Editing a nanobody against a Fulvivirga DUF6686 family protein

The target is a DUF6686 family protein from Fulvivirga: MNCNIETLIVTKNGAITQCRDCQRIGFTFKNLLIGFDPDQFVGFGRFLSRINFEKHCIRHSAKPPYLIINTCHHDIQFALFREEFEEFRDMAQQAKLMLEVLGILGPC

The starting nanobody, numbered sequentially along its chain, is: QVQLQESGGGLVQAGDSLRLSCAASGRTESIYIQGWFRQAPGKEREFVAGIFVKTGITHYADFVKGRFTISRDNVKNTVYLQMNSLKPEDTAVYYCAAVVRTTKGGFRINYLYWGQGTQVTVSS

Computed backbone of the complex, before any changes:
Amino acid sequence: MNCNIETLIVTKNGAITQCRDCQRIGFTFKNLLIGFDPDQFVGFGRFLSRINFEKHCIRHSAKPPYLIINTCHHDIQFALFREEFEEFRDMAQQAKLMLEVLGILGPC
Amino acid sequence: QVQLQESGGGLVQAGDSLRLSCAASGRTESIYIQGWFRQAPGKEREFVAGIFVKTGITHYADFVKGRFTISRDNVKNTVYLQMNSLKPEDTAVYYCAAVVRTTKGGFRINYLYWGQGTQVTVSS
Repeated sequence: MNCNIETLIVTKNGAITQCRDCQRIGFTFKNLLIGFDPDQFVGFGRFLSRINFEKHCIRHSAKPPYLIINTCHHDIQFALFREEFEEFRDMAQQAKLMLEVLGILGPC
Repeated sequence: QVQLQESGGGLVQAGDSLRLSCAASGRTESIYIQGWFRQAPGKEREFVAGIFVKTGITHYADFVKGRFTISRDNVKNTVYLQMNSLKPEDTAVYYCAAVVRTTKGGFRINYLYWGQGTQVTVSS
């Protein structure tokens, strides 16, 4: 199990990495890791960038508003407060920009 | 740790050329790649061109189609973007970028630094 890991971004609550051997992207946020193929990752980032937290959040009297983000497994979802969502979205955007500047993502 | 300063933007006519410059300062010895992104109003920042510092290997976004050329002056730690045959759709703020790479415990860690941006406006 010798995966040559390249770290694309590290934040307070997570990291996004790529295994150079298999090209899979790992998106770790808090205690959860989700794997992507590169094109699926880019699509996910685009989806996150279009979310309006205020329009899509769930409001609960006992807790701050939170946003549900689906994963590829429909029984598993992220429940993110505003600051967590903003970090999560920004991580994906910065990792995409890093992949582009590293020459890893092909032309459109 | 690394500071980037762009220059060379301006207002030009379609078909004209411009040359952008980006000087890197600070701890520049670990710069792995220097490159350019751009961002038009209301759009996401998108990759334009990059150059690997040690090898000089370049890569370009598909929309460039040979119109832009990236080059680097290793002594000055400065990259250039020569933009020819400019089109109105090239209008954007152009940002210099640098990737600093370090290796700790066998892991490669990349940090992405940005300049303030320089406006390029191409009128029809």

All structures and binding effects here come from computation, and only experiments could confirm them.

How does H59L/F107E/N110I look for binding?

Prediction: Poor; binding deteriorates sharply from the starting design, which remains the incumbent. There, binder H59 in CDR2 hydrogen-bonds to the backbone of target V101, while in CDR3, F107 rests on target I5 and N110 hydrogen-bonds to target E6 and T7. Leucine and isoleucine cannot form side-chain hydrogen bonds, which may matter, but the variant has no reliable modelled pose to check this against.

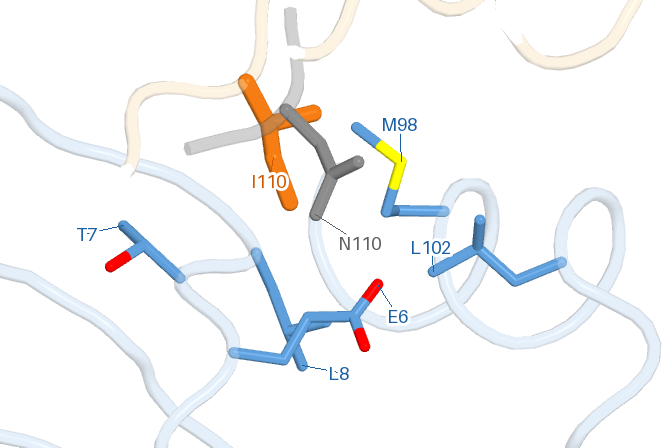
N110I laid onto the starting pose near target E6, T7 and M98, with the old side chain gray, the new one orange and target residues blue. These views use one predicted model apiece and draw its polar contacts as dashes; a bond that most other predictions lack is treated as absent in the text.

Judge the I33L/F107K variant: does binding to the target drop?

Prediction: Yes, it drops steeply, and the incumbent stays. Binder I33 in CDR1 normally sits against V101 and L102 on a target helix. Leucine changes its branching, while lysine puts a charge where binder F107 meets the hydrophobic target I5. The variant cannot be placed with confidence, so the cause is unclear.

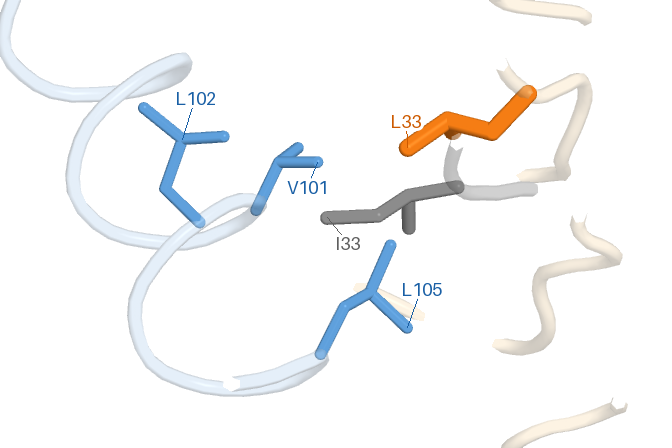
I33L beside target V101, L102 and L105.

Can you tell me whether F107I/L112F affects how the binder binds the target?

Prediction: It seems to: binding improves, and this variant becomes the incumbent. In CDR3, F112 keeps leucine's contacts with target L97 and M98 and also reaches V101. Binder I107 only grazes target I5 and T7, and binder R108 trades a hydrogen bond to target N4 for packing against E6. The phenyl ring plausibly covers the hydrophobic helix better, though neither edit is tested alone.

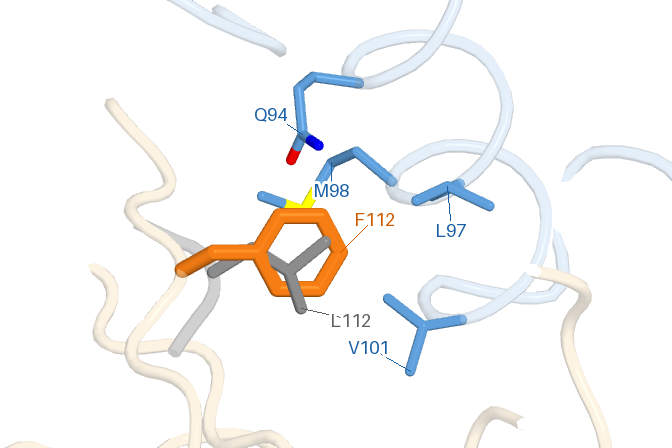
L112F beside target Q94, L97, M98 and V101.

Is I33Y/F52L/Y111W harmful or helpful?

Prediction: Very harmful, apparently, so the incumbent stands. Binder position 33 and CDR2 position 52 both leave target L102 for L105, as does the unedited binder Y32. Binder W111 reaches target V10, where tyrosine only brushed M98, and framework F47 exchanges target E100 and V101 for I104. The altered side-chain shapes may disturb how the binder sits along the helix.

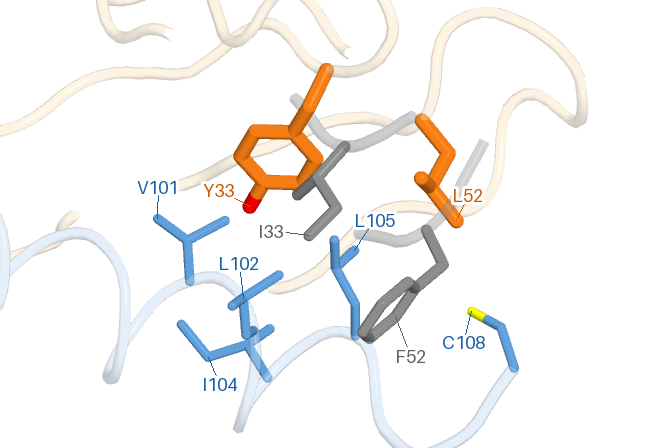
I33Y and F52L near target V101, L102 and L105.

Is binding to the target enhanced by the F52N/I109V/N110Y variant?

Prediction: Yes, enhanced, and all three edits carry forward. Binder Y110 retains hydrogen bonding to target E6, backbone pairing with T7 and contact with M98, and adds packing against E6 and L102, so it may tie the target's strand and helix together. Binder N52 gives up phenylalanine's contact with target L102 to hydrogen-bond with the L105 backbone, while binder V109 still rests on target T7. The pose also shifts, with framework E44 gaining a salt bridge to target K96, so no single edit can take the credit.

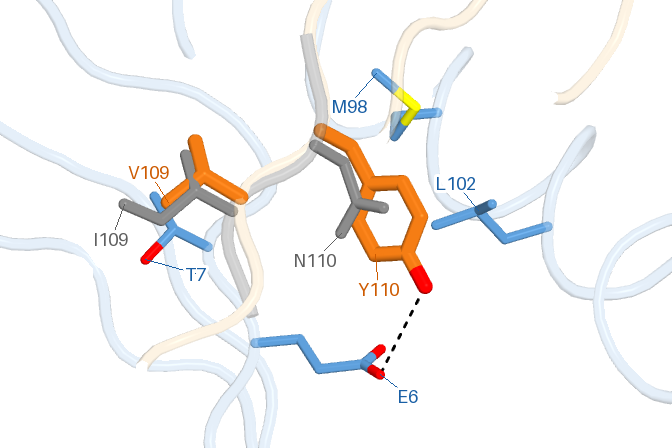
N110Y and I109V with target E6, T7, M98 and L102.

How does I57R/Y111T look for binding?

Prediction: Promising: binding improves, giving a new incumbent. In CDR2, I57 hardly reaches target L105, whereas R57 lies against it and hydrogen-bonds to the backbone of target I104, L105 and G106. Arginine suits the exposed carbonyls at a helix end, although the added packing could matter as much. Binder position 111 only skims target M98 before and after, so R57 is the likelier contributor.

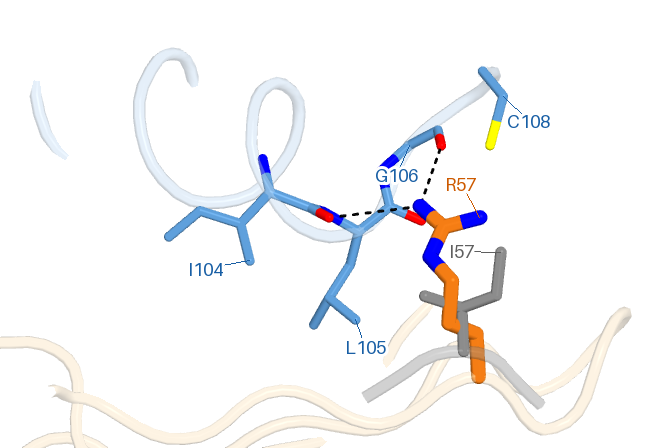
I57R beside target I104, L105 and G106.

Judge the Y32H/I33V/V109I variant: does binding to the target drop?

Prediction: Yes, it drops a long way, and the incumbent is kept. Binder Y32 spans target L102, G106 and P107, but the smaller histidine meets only L105. Binder positions 33 and 109 keep their partners, yet binder N52 loses its hydrogen bond and F47 comes away from target V101 and L105. Shrinking both CDR1 side chains may loosen the fit around the helix end.

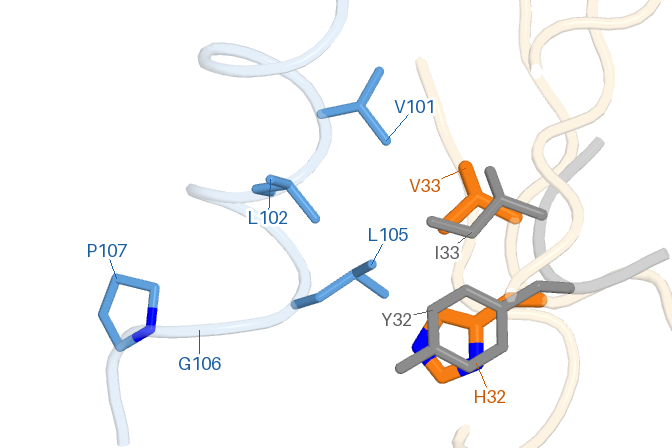
Y32H and I33V with target V101, L102, L105, G106 and P107.

Can you tell me whether G50A/T111I affects how the binder binds the target?

Prediction: It seems to: binding weakens, and neither edit is kept. Both binder positions make only glancing contact before and after, so their own contacts do not explain the result. Elsewhere, binder Y32, I33 and F47 lose target G106, L105 and I104 respectively, while contacts appear earlier in the helix, suggesting an indirect effect.

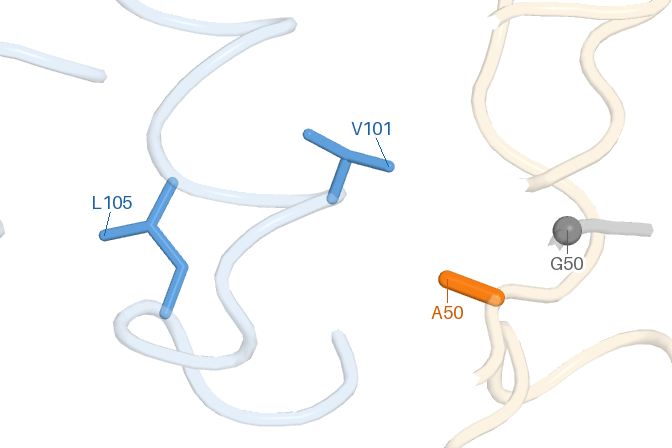
G50A near target V101 and L105.

Is H59E/R108Y/F112W harmful or helpful?

Prediction: Strongly harmful, apparently, and the incumbent holds. Binder Y108 keeps the backbone pairing with target T7 but cannot replace arginine's salt bridge to E6. Binder E59 touches target I104 and L105 as histidine does, now placing a negative charge against them. Binder W112 adds packing and a backbone hydrogen bond at target Q94, but framework W114 and R45 lose their packing against target Q94 and L97 respectively. Either the charge changes or the bulkier ring could be responsible.

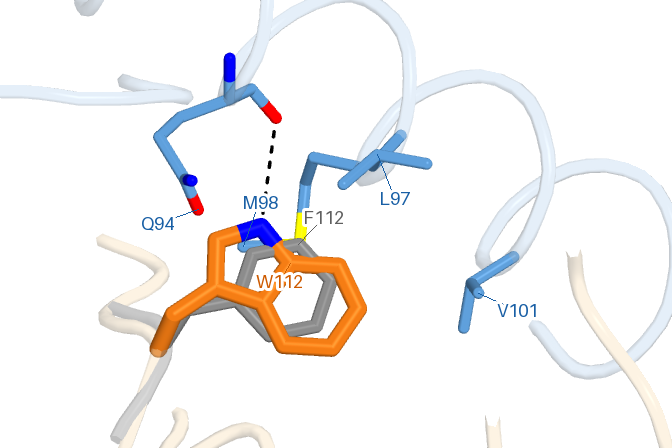
F112W beside target Q94, L97, M98 and V101.

Is binding to the target enhanced by the I33E/V109I variant?

Prediction: No, diminished, so the incumbent remains. Binder E33 keeps target V101 but loses L105, while position 109 still meets target T7. The pose moves, and the salt bridge to target K96 breaks. A carboxylate is costly to remove from water, which probably makes it a poor match for this nonpolar patch.

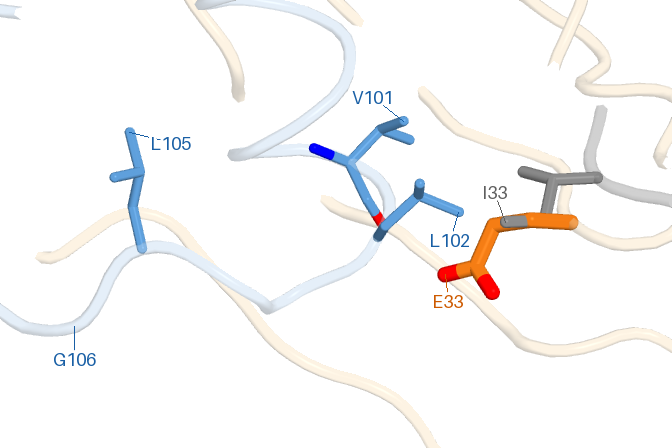
I33E near target V101, L102 and L105.

How does N52D/Y110R/F112Y look for binding?

Prediction: Poor; binding deteriorates greatly, and the incumbent is unchanged. No trustworthy pose emerges, so any explanation rests on the old contacts. Aspartate lacks the amide that binder N52 can offer the target L105 backbone. Binder R110 would bring charge near target M98 and L102, and Y112 a hydroxyl near target L97 and V101. Any of these might hurt.

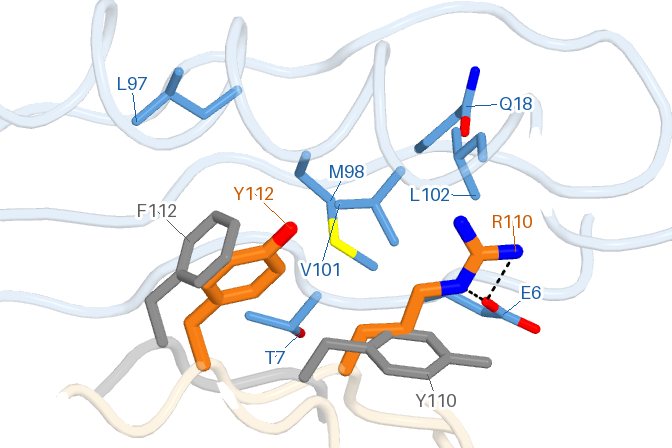
Y110R and F112Y with target E6, T7, L97, M98, V101 and L102.

Judge the I33D/Y110F variant: does binding to the target drop?

Prediction: Yes, it drops heavily, and both edits are discarded. Binder F110 makes the same contacts as tyrosine, but D33 exchanges target V101 and L105 for L102. The binder shifts and loses its salt bridge to target K96. Acid at binder position 33 is again the likelier culprit, though a role for the missing hydroxyl cannot be excluded.

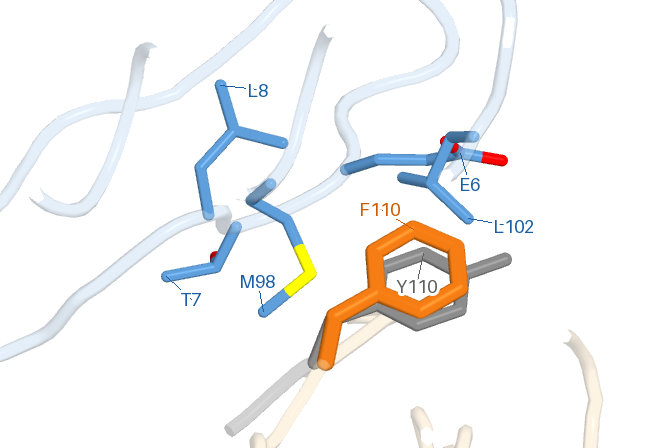
Y110F beside target E6, T7, M98 and L102.

Can you tell me whether R108Q/T111V/F112L affects how the binder binds the target?

Prediction: It seems to: binding weakens severely, leaving the incumbent in place. Binder Q108 loses both the salt bridge to target E6 and the backbone pairing with T7. Binder L112 holds only target M98, giving up L97 and V101, while position 111 stays peripheral. The variant appears to lose its hold on strand and helix at once.

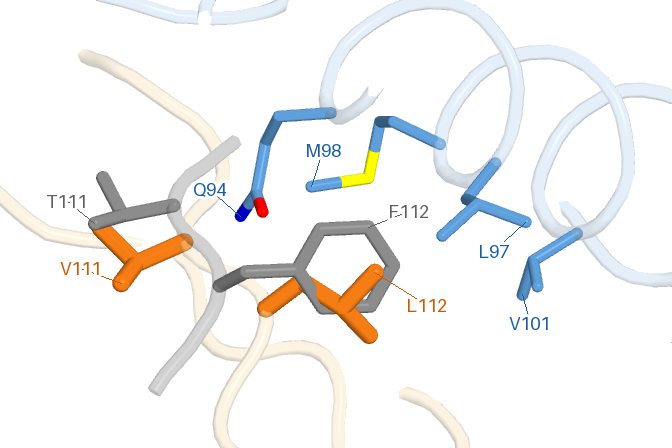
F112L and T111V near target L97, M98 and V101.

Is R57L/F112Y harmful or helpful?

Prediction: Very harmful, apparently, and the incumbent stays. Leucine cannot reproduce binder R57's hydrogen bonds to the target helix end, and tyrosine adds a polar group to binder F112's hydrophobic contact. Both variants carrying F112Y lack a dependable pose, which casts suspicion on that hydroxyl without isolating it.

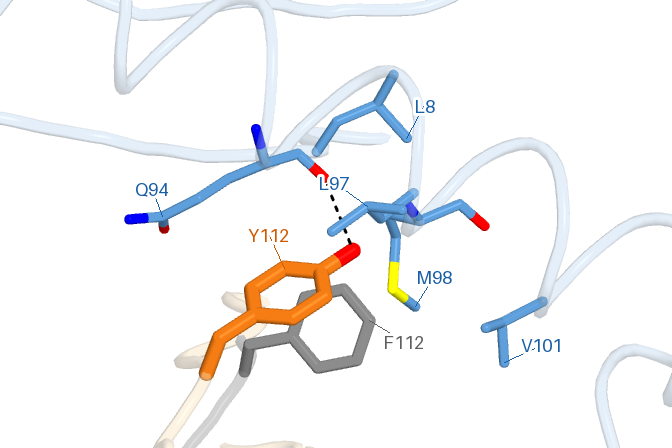
F112Y near target L8, L97, M98 and V101.

Is binding to the target enhanced by the R57Y/V109Q variant?

Prediction: No, essentially unaltered, so the incumbent is retained. Binder Y57 loses arginine's hydrogen bonds but still lies against target L105. Binder Q109 meets target T7 as valine does, and framework F37 gains target V101. Those hydrogen bonds thus seem replaceable, perhaps because ring packing or the accompanying edit compensates.

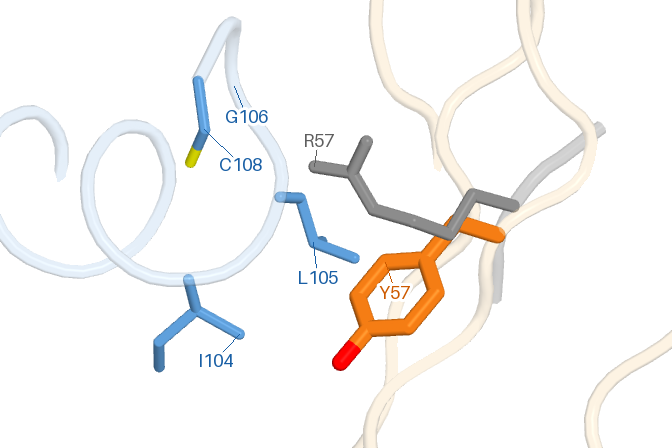
R57Y beside target I104, L105 and G106.

How does N52F/V109F look for binding?

Prediction: Poor; binding deteriorates, and the incumbent stands. Binder F109 adds target V10 to its contact with T7, but F52 loses the hydrogen bond to target L105 and scarcely reaches L102. Binder Y32, I33 and E44 also lose target G106, L105 and K96 respectively. Extra contact on the strand apparently fails to offset the changes along the helix.

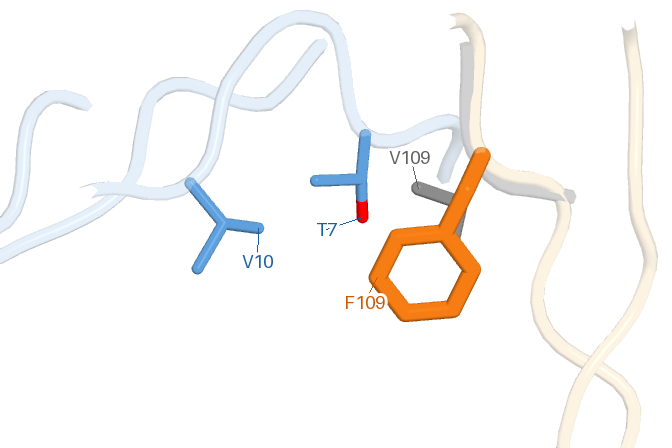
V109F beside target T7 and V10.

The best design overall carries F52N/I57R/F107I/I109V/N110Y/Y111T/L112F. It is predicted to bind far better than the start, with a confidently modelled interface. Its sequence is: QVQLQESGGGLVQAGDSLRLSCAASGRTESIYIQGWFRQAPGKEREFVAGINVKTGRTHYADFVKGRFTISRDNVKNTVYLQMNSLKPEDTAVYYCAAVVRTTKGGIRVYTFYWGQGTQVTVSS

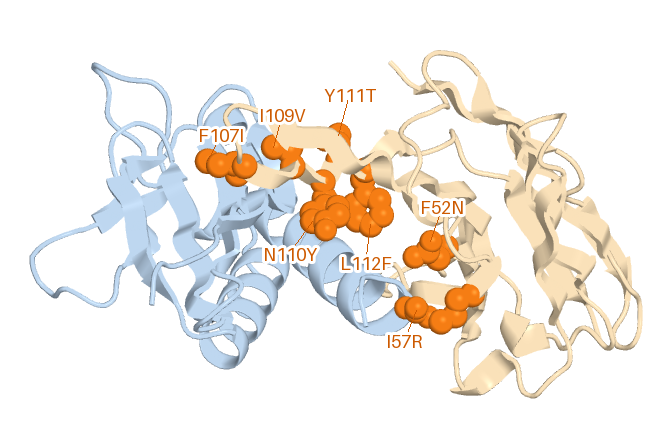
The final complex, with the target pale blue, the binder pale orange and side chains that differ from the start as orange spheres.

What does this target want from a binder?

The predictions favor close hydrophobic cover of the target helix from L97 to L105. Binder F112, I33 and Y32 supply much of it, supported by F37, F47, H59 and W114. Phenylalanine at 112 and isoleucine at 33 look preferable: every variant replacing either fares worse, although always alongside other edits. At the helix end, the favored binder has a small hydrogen-bond donor, N52, and a side chain at 57 long enough to reach target L105, such as arginine or perhaps tyrosine.

On the target strand, the predictions favor backbone pairing with T7 through binder 108 and 110, with R108 forming a salt bridge to target E6 and the aromatic Y110 reaching across to target M98 and L102. Binder 109 appears more tolerant, and 107 and 111 make little direct contact. The changes to avoid are acids against the hydrophobic helix, a smaller, bulkier or more polar side chain at binder 112, and new peripheral contacts that come at the cost of the fit around target L105.